Side-chain replacements in a minibinder against a bacterial HEAT repeat domain-containing protein

Target sequence: MAGVPEHDDYDGWVRLLADPIRAQRAFWHLVLSGANALHSVQRGLDSSNDDVRRWSTKAMDHLVDADGLVTLVRMLDDADPRVRLEACHALACDRCKDNGCRPDAAAVLPRAIDVMLDDPDAQVRAYAIDLVGRWVHTHAEAEAALVHTRDHDPSPAVRKKAGWYAPGGTIHRKTAPPERKRATARH

Starting binder sequence: QMSRYRMLRLHFKLIRKYKKKAKKVKGKESAKELVEEFVDKLEAVDEDYEQNAVDSDEDQQKALLYLR

Predicted complex (target, then binder):
């Protein structure tokens, strides 16, 4: 089988992401290789090939560390809507991250709001809801943007999903932080 | 009778299993066989989901909460 990389030739596996026949298997080889593949996958984020960038962004969902989060935020500006979609998911999903890596609001939230409000692709706007929703209980601008999307997005599906995250929605209620003891107002 | 929530749970069960197996694998051919086996199992889950999916709003919300 010509062209199959050696097991630890991770740059070779990243190049195979360009091949529609072998891309999925190359993707899982990289993900199953764990941290060893991280730097090669990060280089794939800079590929001139849209499919290599898409699969590399998808792999970063599993492989990202704190330094790689900056690169994922950059992918929110990618020309390809499939790459922007995968970046939204990769920044939103905690389940995929074995290492507990989490994005910081200062680094991500302003761009995530712009994507949710302005991206021309309805699916990208829908995935941005999950990302903005990370901060709905802690950042007034996240809440305001979700309320706006619930009320105004041209897509019925996007409006419905934003409603789940906005005040009064099911996800909003189920993700609310525990009630905090209030300081005594009588001071 | 397959929700997106259950499909995701099956996916992550397989991912965890095969990550453990991957740490033990040596050589190019054994690694290829492991990835092929893993992908075949994932495709079976995906096909079952595509054929049998009935996703209420509640099911979709559970999937989103699971990923958090």
């Amino acid at each position: 089988m010509a062209g199959v990389p050696e097991h630890d030739d991770y740059d070779g596996w990243v190049r195979l992401l360009a091949d529609p026949i072998r891309a999925q298997r190359a993707f899982w080889h990289l993900v199953l290789s764990g941290a060893n593949a991280l730097h090669s996958v990060q280089r794939g984020l800079d590929s001139s090939n849209d499919d290599v960038r898409r699969w590399s962004t998808k792999a970063m969902d599993h492989l990202v560390d704190a330094d790689g989060l900056v690169t994922l935020v950059r992918m929110l500006d990618d020309a390809d809507p499939r790459v922007r979609l995968e970046a939204c998911h990769a920044l939103a999903c905690d389940r995929c991250k074995d290492n507990g890596c989490r994005p910081d609001a200062a680094a991500v939230l302003p761009r995530a709001i712009d994507v949710m409000l302005d991206d021309p692709d309805a699916q990208v706007r829908a995935y941005a809801i999950d990302l903005v929703g990370r901060w709905v209980h802690t950042h007034a601008e996240a809440e305001a943007a979700l309320v706006h999307t619930r009320d105004h997005d041209p897509s019925p599906a996007v409006r419905k999903k934003a409603g789940w995250y906005a005040p009064g929605g099911t996800i909003h209620r189920k993700t609310a932080p525990p009630e905090r003891k209030r300081a005594t107002a009588r001071h | 009778q397959m929700s997106r929530y259950r499909m995701l749970r099956l996916h992550f069960k397989l991912i965890r299993k095969y990550k453990k197996k991957a740490k033990k694998v040596k050589g190019k051919e054994s690694a290829k066989e492991l990835v092929e086996e893993f992908v075949d199992k994932l495709e079976a889950v995906d096909e079952d989901y595509e054929q049998n999916a009935v996703d209420s709003d509640e099911d979709q919300q559970k999937a989103l909460l699971y990923l958090r």

All structures and binding effects described here were predicted by a model, and experiments might show otherwise.

1. Q60→E, in binder helix 3, was predicted to be neutral. Glutamate lay against target W164 as the similarly shaped glutamine had, suggesting that this contact was indifferent to the added charge. The starting design remained the current lead.

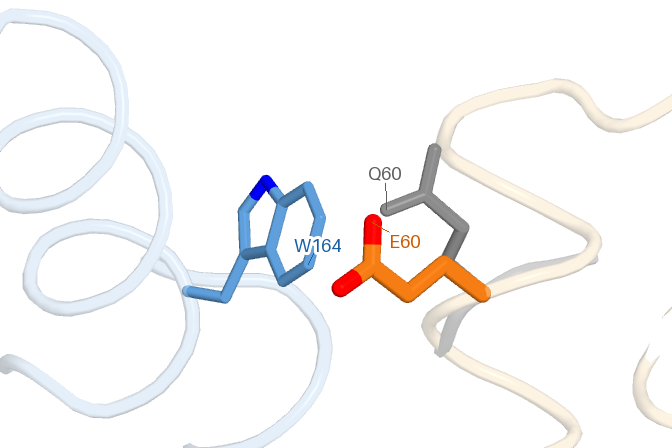
Q60→E beside target W164, with the old side chain gray, the new one orange and target residues blue. Throughout, dashed lines are the polar contacts of just the one model drawn; the discussion ignores those that don't recur across predictions.

2. H11→Q, in helix 1, gave a better predicted binder and became the current lead. Histidine had made no lasting contact, whereas the more flexible glutamine reached target W28. Binder F12 also gained target H62, and binder V35 gained target H7 and L32, so the benefit may have included better seating of helices 1 and 2.

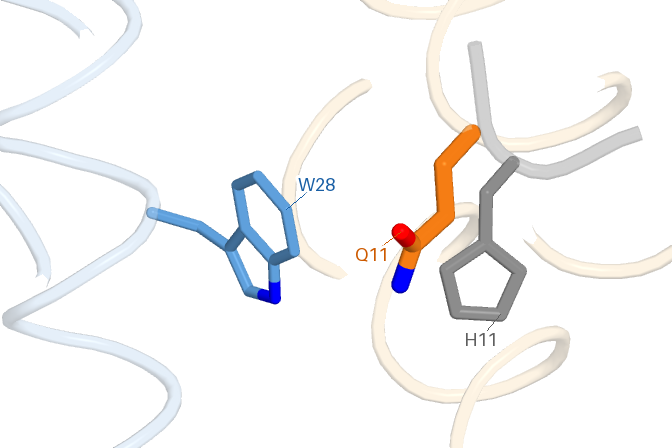
H11→Q beside target W28.

3. Q61→I, in helix 3, left predicted binding essentially unchanged and was not kept. Isoleucine met the same target residues, W164, T170 and I171, so glutamine's amide appeared dispensable on this largely nonpolar patch.

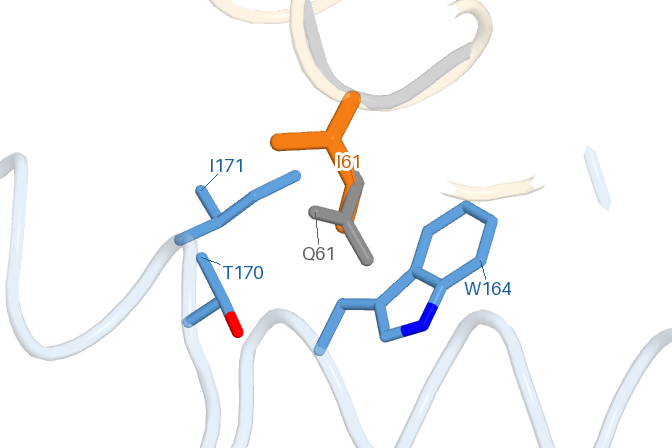
Q61→I with target W164, T170 and I171.

4. K19→R + D46→S came out level with the current lead in the prediction and was set aside. In helix 1, arginine preserved the salt bridge to target D98, touched L32 and hydrogen-bonded to the V31 backbone. In helix 2, serine gave up aspartate's hydrogen bonds to target Q24 and W28. Gain and loss may have cancelled, or neither mattered much.

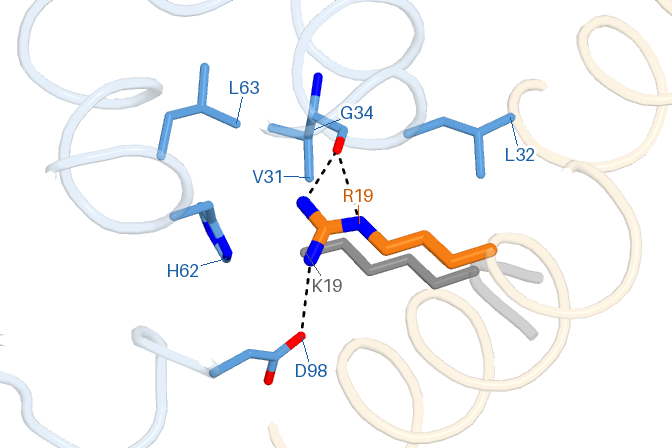
K19→R with target V31, L32, D98 and nearby residues.

5. L42→H + E43→D, in helix 2, produced a far poorer predicted binder. Histidine still met target W28 but put a polar ring in place of a hydrophobic side chain, while the shorter aspartate lost glutamate's salt bridge to target R25. Either could have been responsible. The binder shifted, and the Q11–W28, F12–H62 and V35–H7 contacts (binder residue first) disappeared.

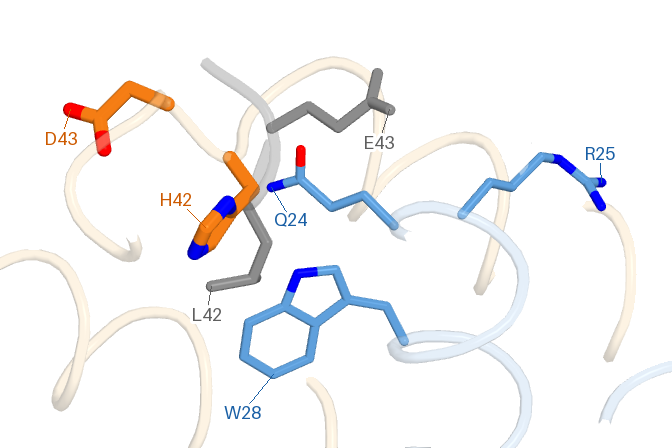
L42→H + E43→D with target Q24, R25 and W28.

6. D40→I + R68→I came out behind in the prediction. Isoleucine in helix 2 could not replace aspartate's salt bridge to target R25. At the binder's C-terminus, arginine had hydrogen-bonded to the target D130 backbone, despite lying near the positive R134, whereas isoleucine only grazed the surface. Either lost polar interaction could explain the decline.

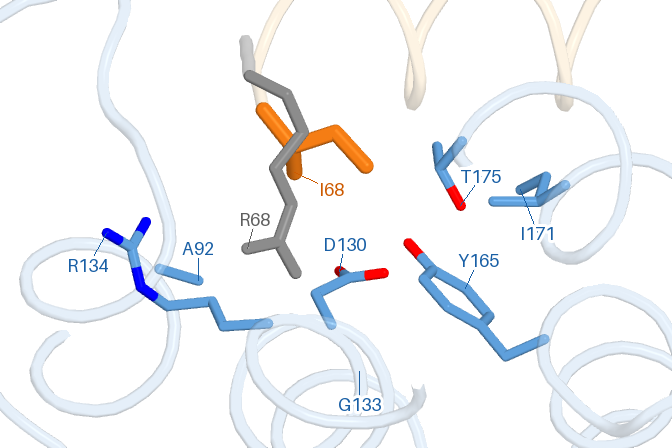
R68→I with surrounding target residues, including D130, R134 and T175.

7. Q61→N + L65→M, in helix 3, was predicted to be deleterious. The shorter asparagine retained target W164 and I171 but lost T170. Methionine kept leucine's contacts with target I171 and K174 and added T175. The Q11–W28, F12–H62 and V35–H7 contacts were again lost, and neither replacement could be singled out.

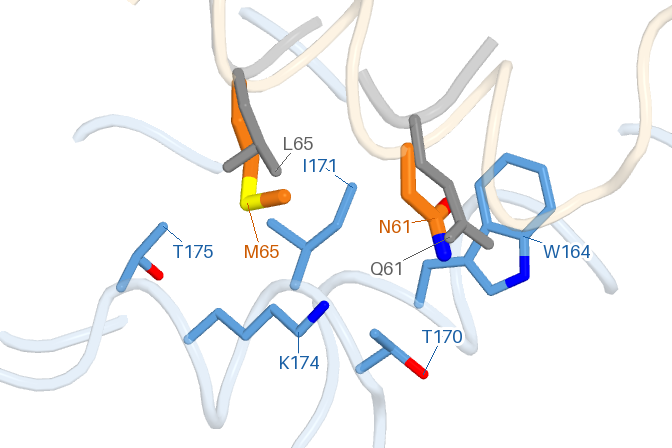
Q61→N + L65→M with target W164, T170, I171, K174 and T175.

8. D57→R, in helix 3, made a poorer predicted binder. Aspartate had formed a salt bridge with target K160, and arginine set a positive charge beside that lysine while still touching W164. Exchanging attraction for repulsion was the likely cause, although Q11–W28, F12–H62 and V35–H7 were lost too.

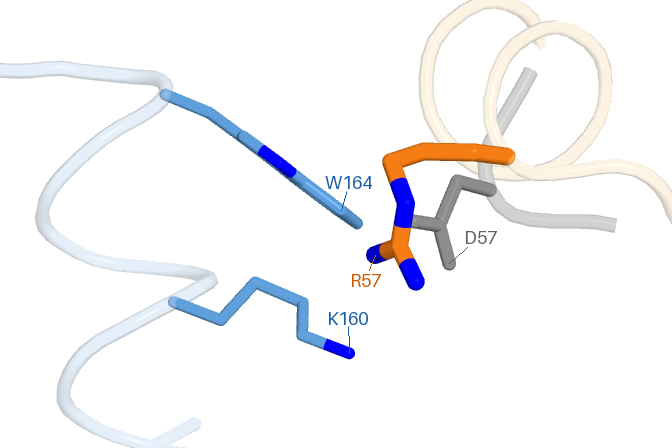
D57→R with target K160 and W164.

9. L64→D, in helix 3, had no appreciable predicted effect and was not retained. Leucine had rested against target K161, W164, Y165 and I171. Aspartate kept Y165 and I171 and hydrogen-bonded to the tyrosine, which perhaps offset the reduced packing and the nearby negative charge of target D130.

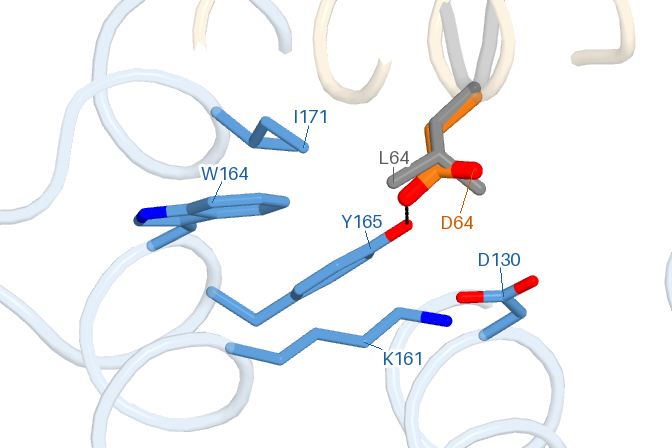
L64→D with target D130, K161, W164, Y165 and I171.

10. For F12→D + I15→V, in helix 1, the prediction was neutral, and the current lead stood. Phenylalanine had covered target H62, R95 and C96; aspartate kept only R95, but formed a salt bridge with it. The smaller valine largely withdrew from target W28. The new charge pair may have compensated, even though binder K19 lost its bridge to target D98, and binder Y66 and L67 their backbone bonds to R95.

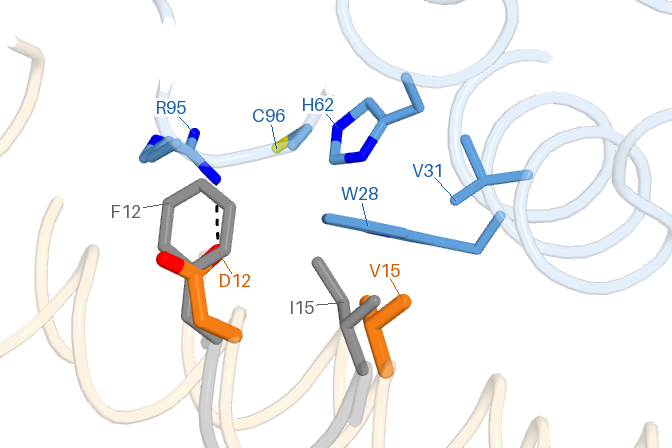
F12→D + I15→V with target W28, V31, H62, R95 and C96.

11. K32→R + Y66→M fell behind the current lead in the prediction. In helix 2, lysine had brushed target H7, and arginine found no stable partner. In helix 3, methionine preserved the backbone hydrogen bond to target R95 but not tyrosine's packing against it. Aromatic rings stack well on arginine, so that loss may have mattered, though it was not tested alone.

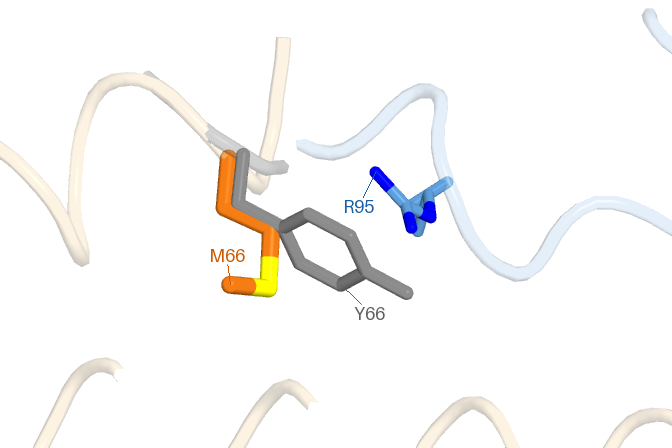
Y66→M beside target R95.

12. With L64→F + L67→K, in helix 3, the variant was a poorer predicted binder. Phenylalanine lost target Y165, while lysine retained leucine's contacts with target H89 and C93 and its backbone bonds to D94 and R95. The ring's bulk or the new charge near R95 may have unsettled the binder, as Q11–W28, F12–H62 and V35–H7 vanished, but the local contacts offered no clear explanation.

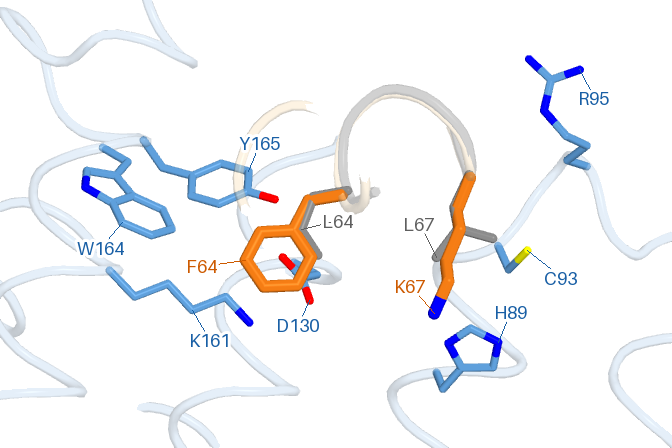
L64→F + L67→K with target residues including H89, C93, R95 and Y165.

13. F12→Y + E36→Y was predicted to be neutral and was not carried forward. In helix 1, tyrosine reproduced phenylalanine's contacts with target H62, R95 and C96, apparently finding room for its hydroxyl. In helix 2, glutamate and tyrosine alike only skimmed target R25.

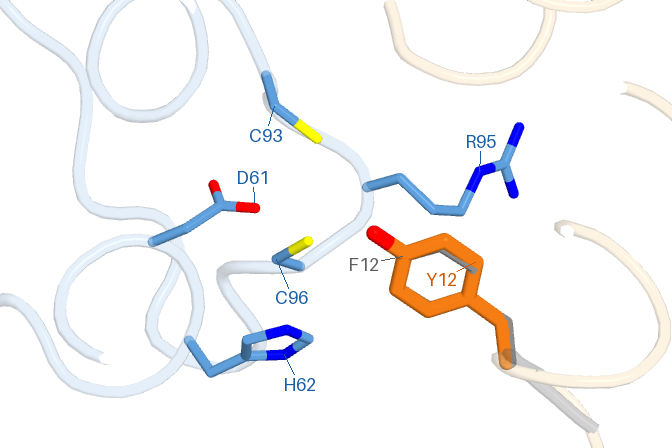
F12→Y with target H62, R95, C96 and nearby residues.

14. K32→E + F38→Y, in helix 2, came out ahead in the prediction and became the current lead. Glutamate settled against target H7, which lysine had only brushed, and a negative charge plausibly suited that acid-flanked histidine if it was protonated. Tyrosine lost phenylalanine's contact with target W28 and scarcely reached L32. However, binder V39, L42 and E43 gained contacts with target H29, L32 and the R25 backbone, respectively. The helix may have seated better, but neither replacement could be credited alone.

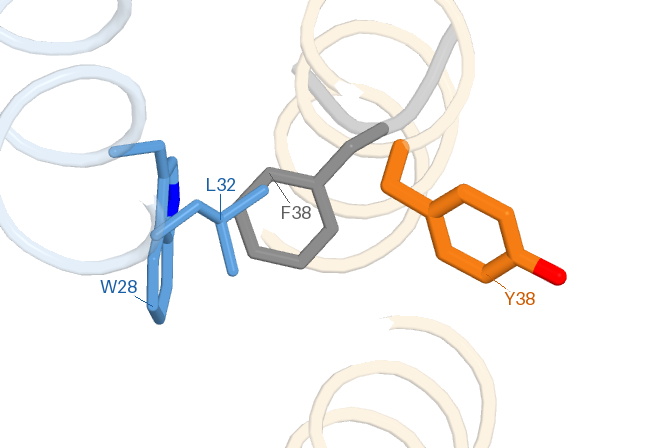
F38→Y with target W28 and L32.

15. L64→M, in helix 3, neither helped nor harmed predicted binding and was not kept. Methionine retained only target I171 among leucine's partners. Like the aspartate variant, this suggested that extensive packing at position 64 was not essential.

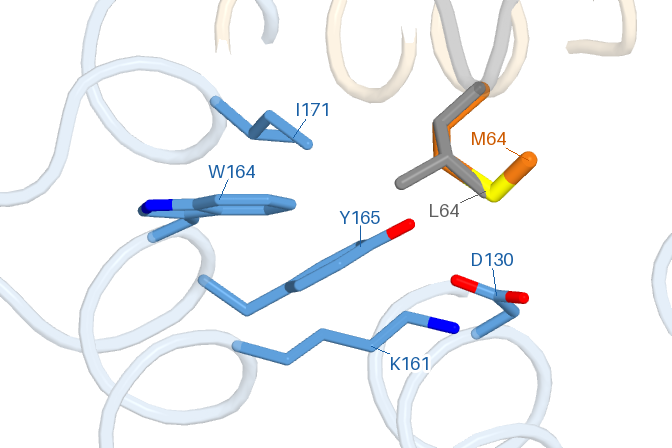
L64→M with target D130, K161, W164, Y165 and I171.

16. Y18→L + L42→W was predicted to be strongly deleterious. In helix 1, leucine kept tyrosine's contact with target L32 and added W28. In helix 2, tryptophan met target Q24 and W28 but lost L32, and the Q11–W28 and F12–H62 contacts disappeared. The large indole may have crowded the site. Both variants altering L42 fared much worse in the prediction, although each carried a second replacement.

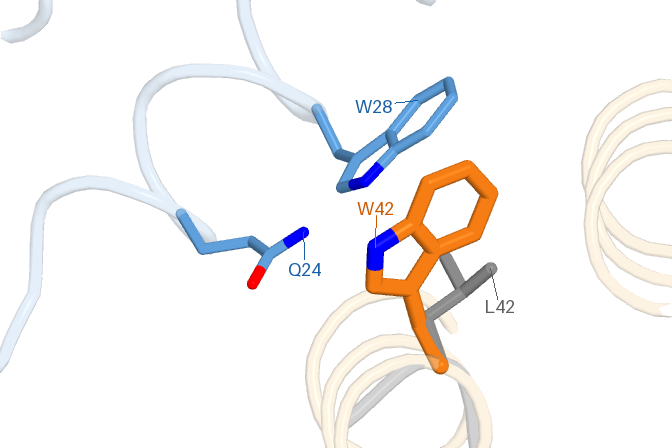
L42→W with target Q24 and W28, the old binder superposed on the new pose.

17. Y38→F + L65→M came out far behind in the prediction. In helix 2, phenylalanine regained its contacts with target W28 and L32, and in helix 3, methionine again extended to target T175. Yet Q11–W28, F12–H62 and Y18–L32 were lost, so the local gains came at the expense of helix 1. Either the reversion or the methionine, now present in two poorer predicted binders, could have been the cause.

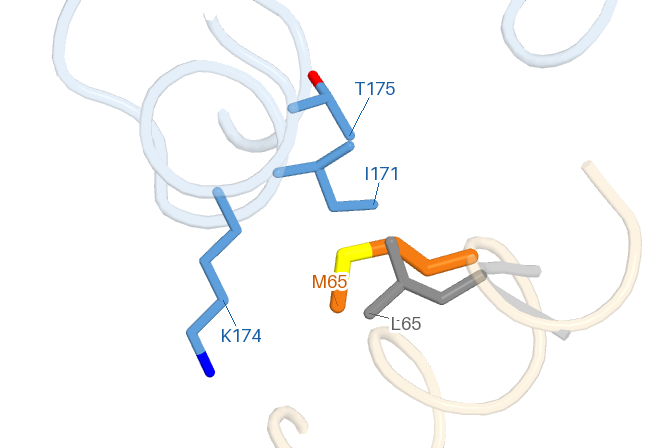
L65→M with target I171, K174 and T175.

The best design was variant 14, which carried H11→Q + K32→E + F38→Y. It was a far better predicted binder than the starting design, and its interface was modelled with confidence.

Final binder sequence: QMSRYRMLRLQFKLIRKYKKKAKKVKGKESAEELVEEYVDKLEAVDEDYEQNAVDSDEDQQKALLYLR

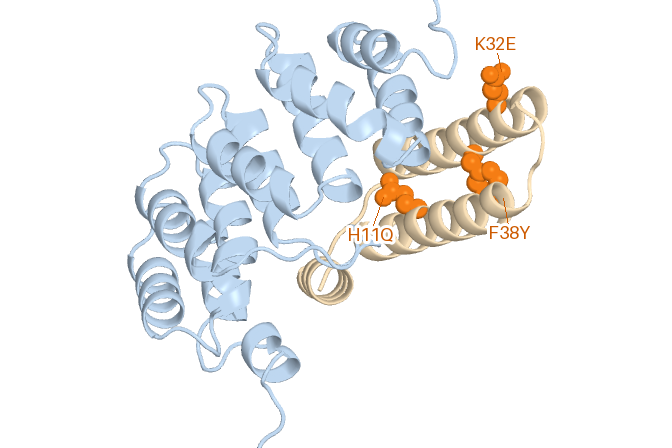
The final complex, with the target pale blue, the binder pale orange and side chains differing from the start as orange spheres.

Around target W28 and L32, the predictions favored glutamine at binder position 11, accompanied by I15, Y18, V39 and a compact hydrophobic L42. They also favored E32 by target H7 together with Y38, and acidic side chains facing the target's positive charges: D57 at K160 and, on less direct evidence, D40 and E43 at R25. Binder K19 paired with target D98, though arginine appeared acceptable too.

Along helix 3, the favored arrangement placed Q61, L64 and L65 on the target surface around W164 and I171, with Y66 and L67 bonding through the backbone to the D94–R95 loop. Positions 60, 61 and 64 tolerated some changes of polarity without predicted gain, and position 12 appeared to accept either an aromatic ring or an acid beside target R95.

The clearest feature to avoid was a positive charge at position 57. Evidence from paired replacements also argued against a polar or bulky ring at 42, methionine at 65 and loss of the aromatic ring at 66. Every poorer predicted binder lost the Q11–W28 and F12–H62 contacts, even when its replacements lay far away, so the predictions favored side chains that suited their own site while leaving helix 1 in place.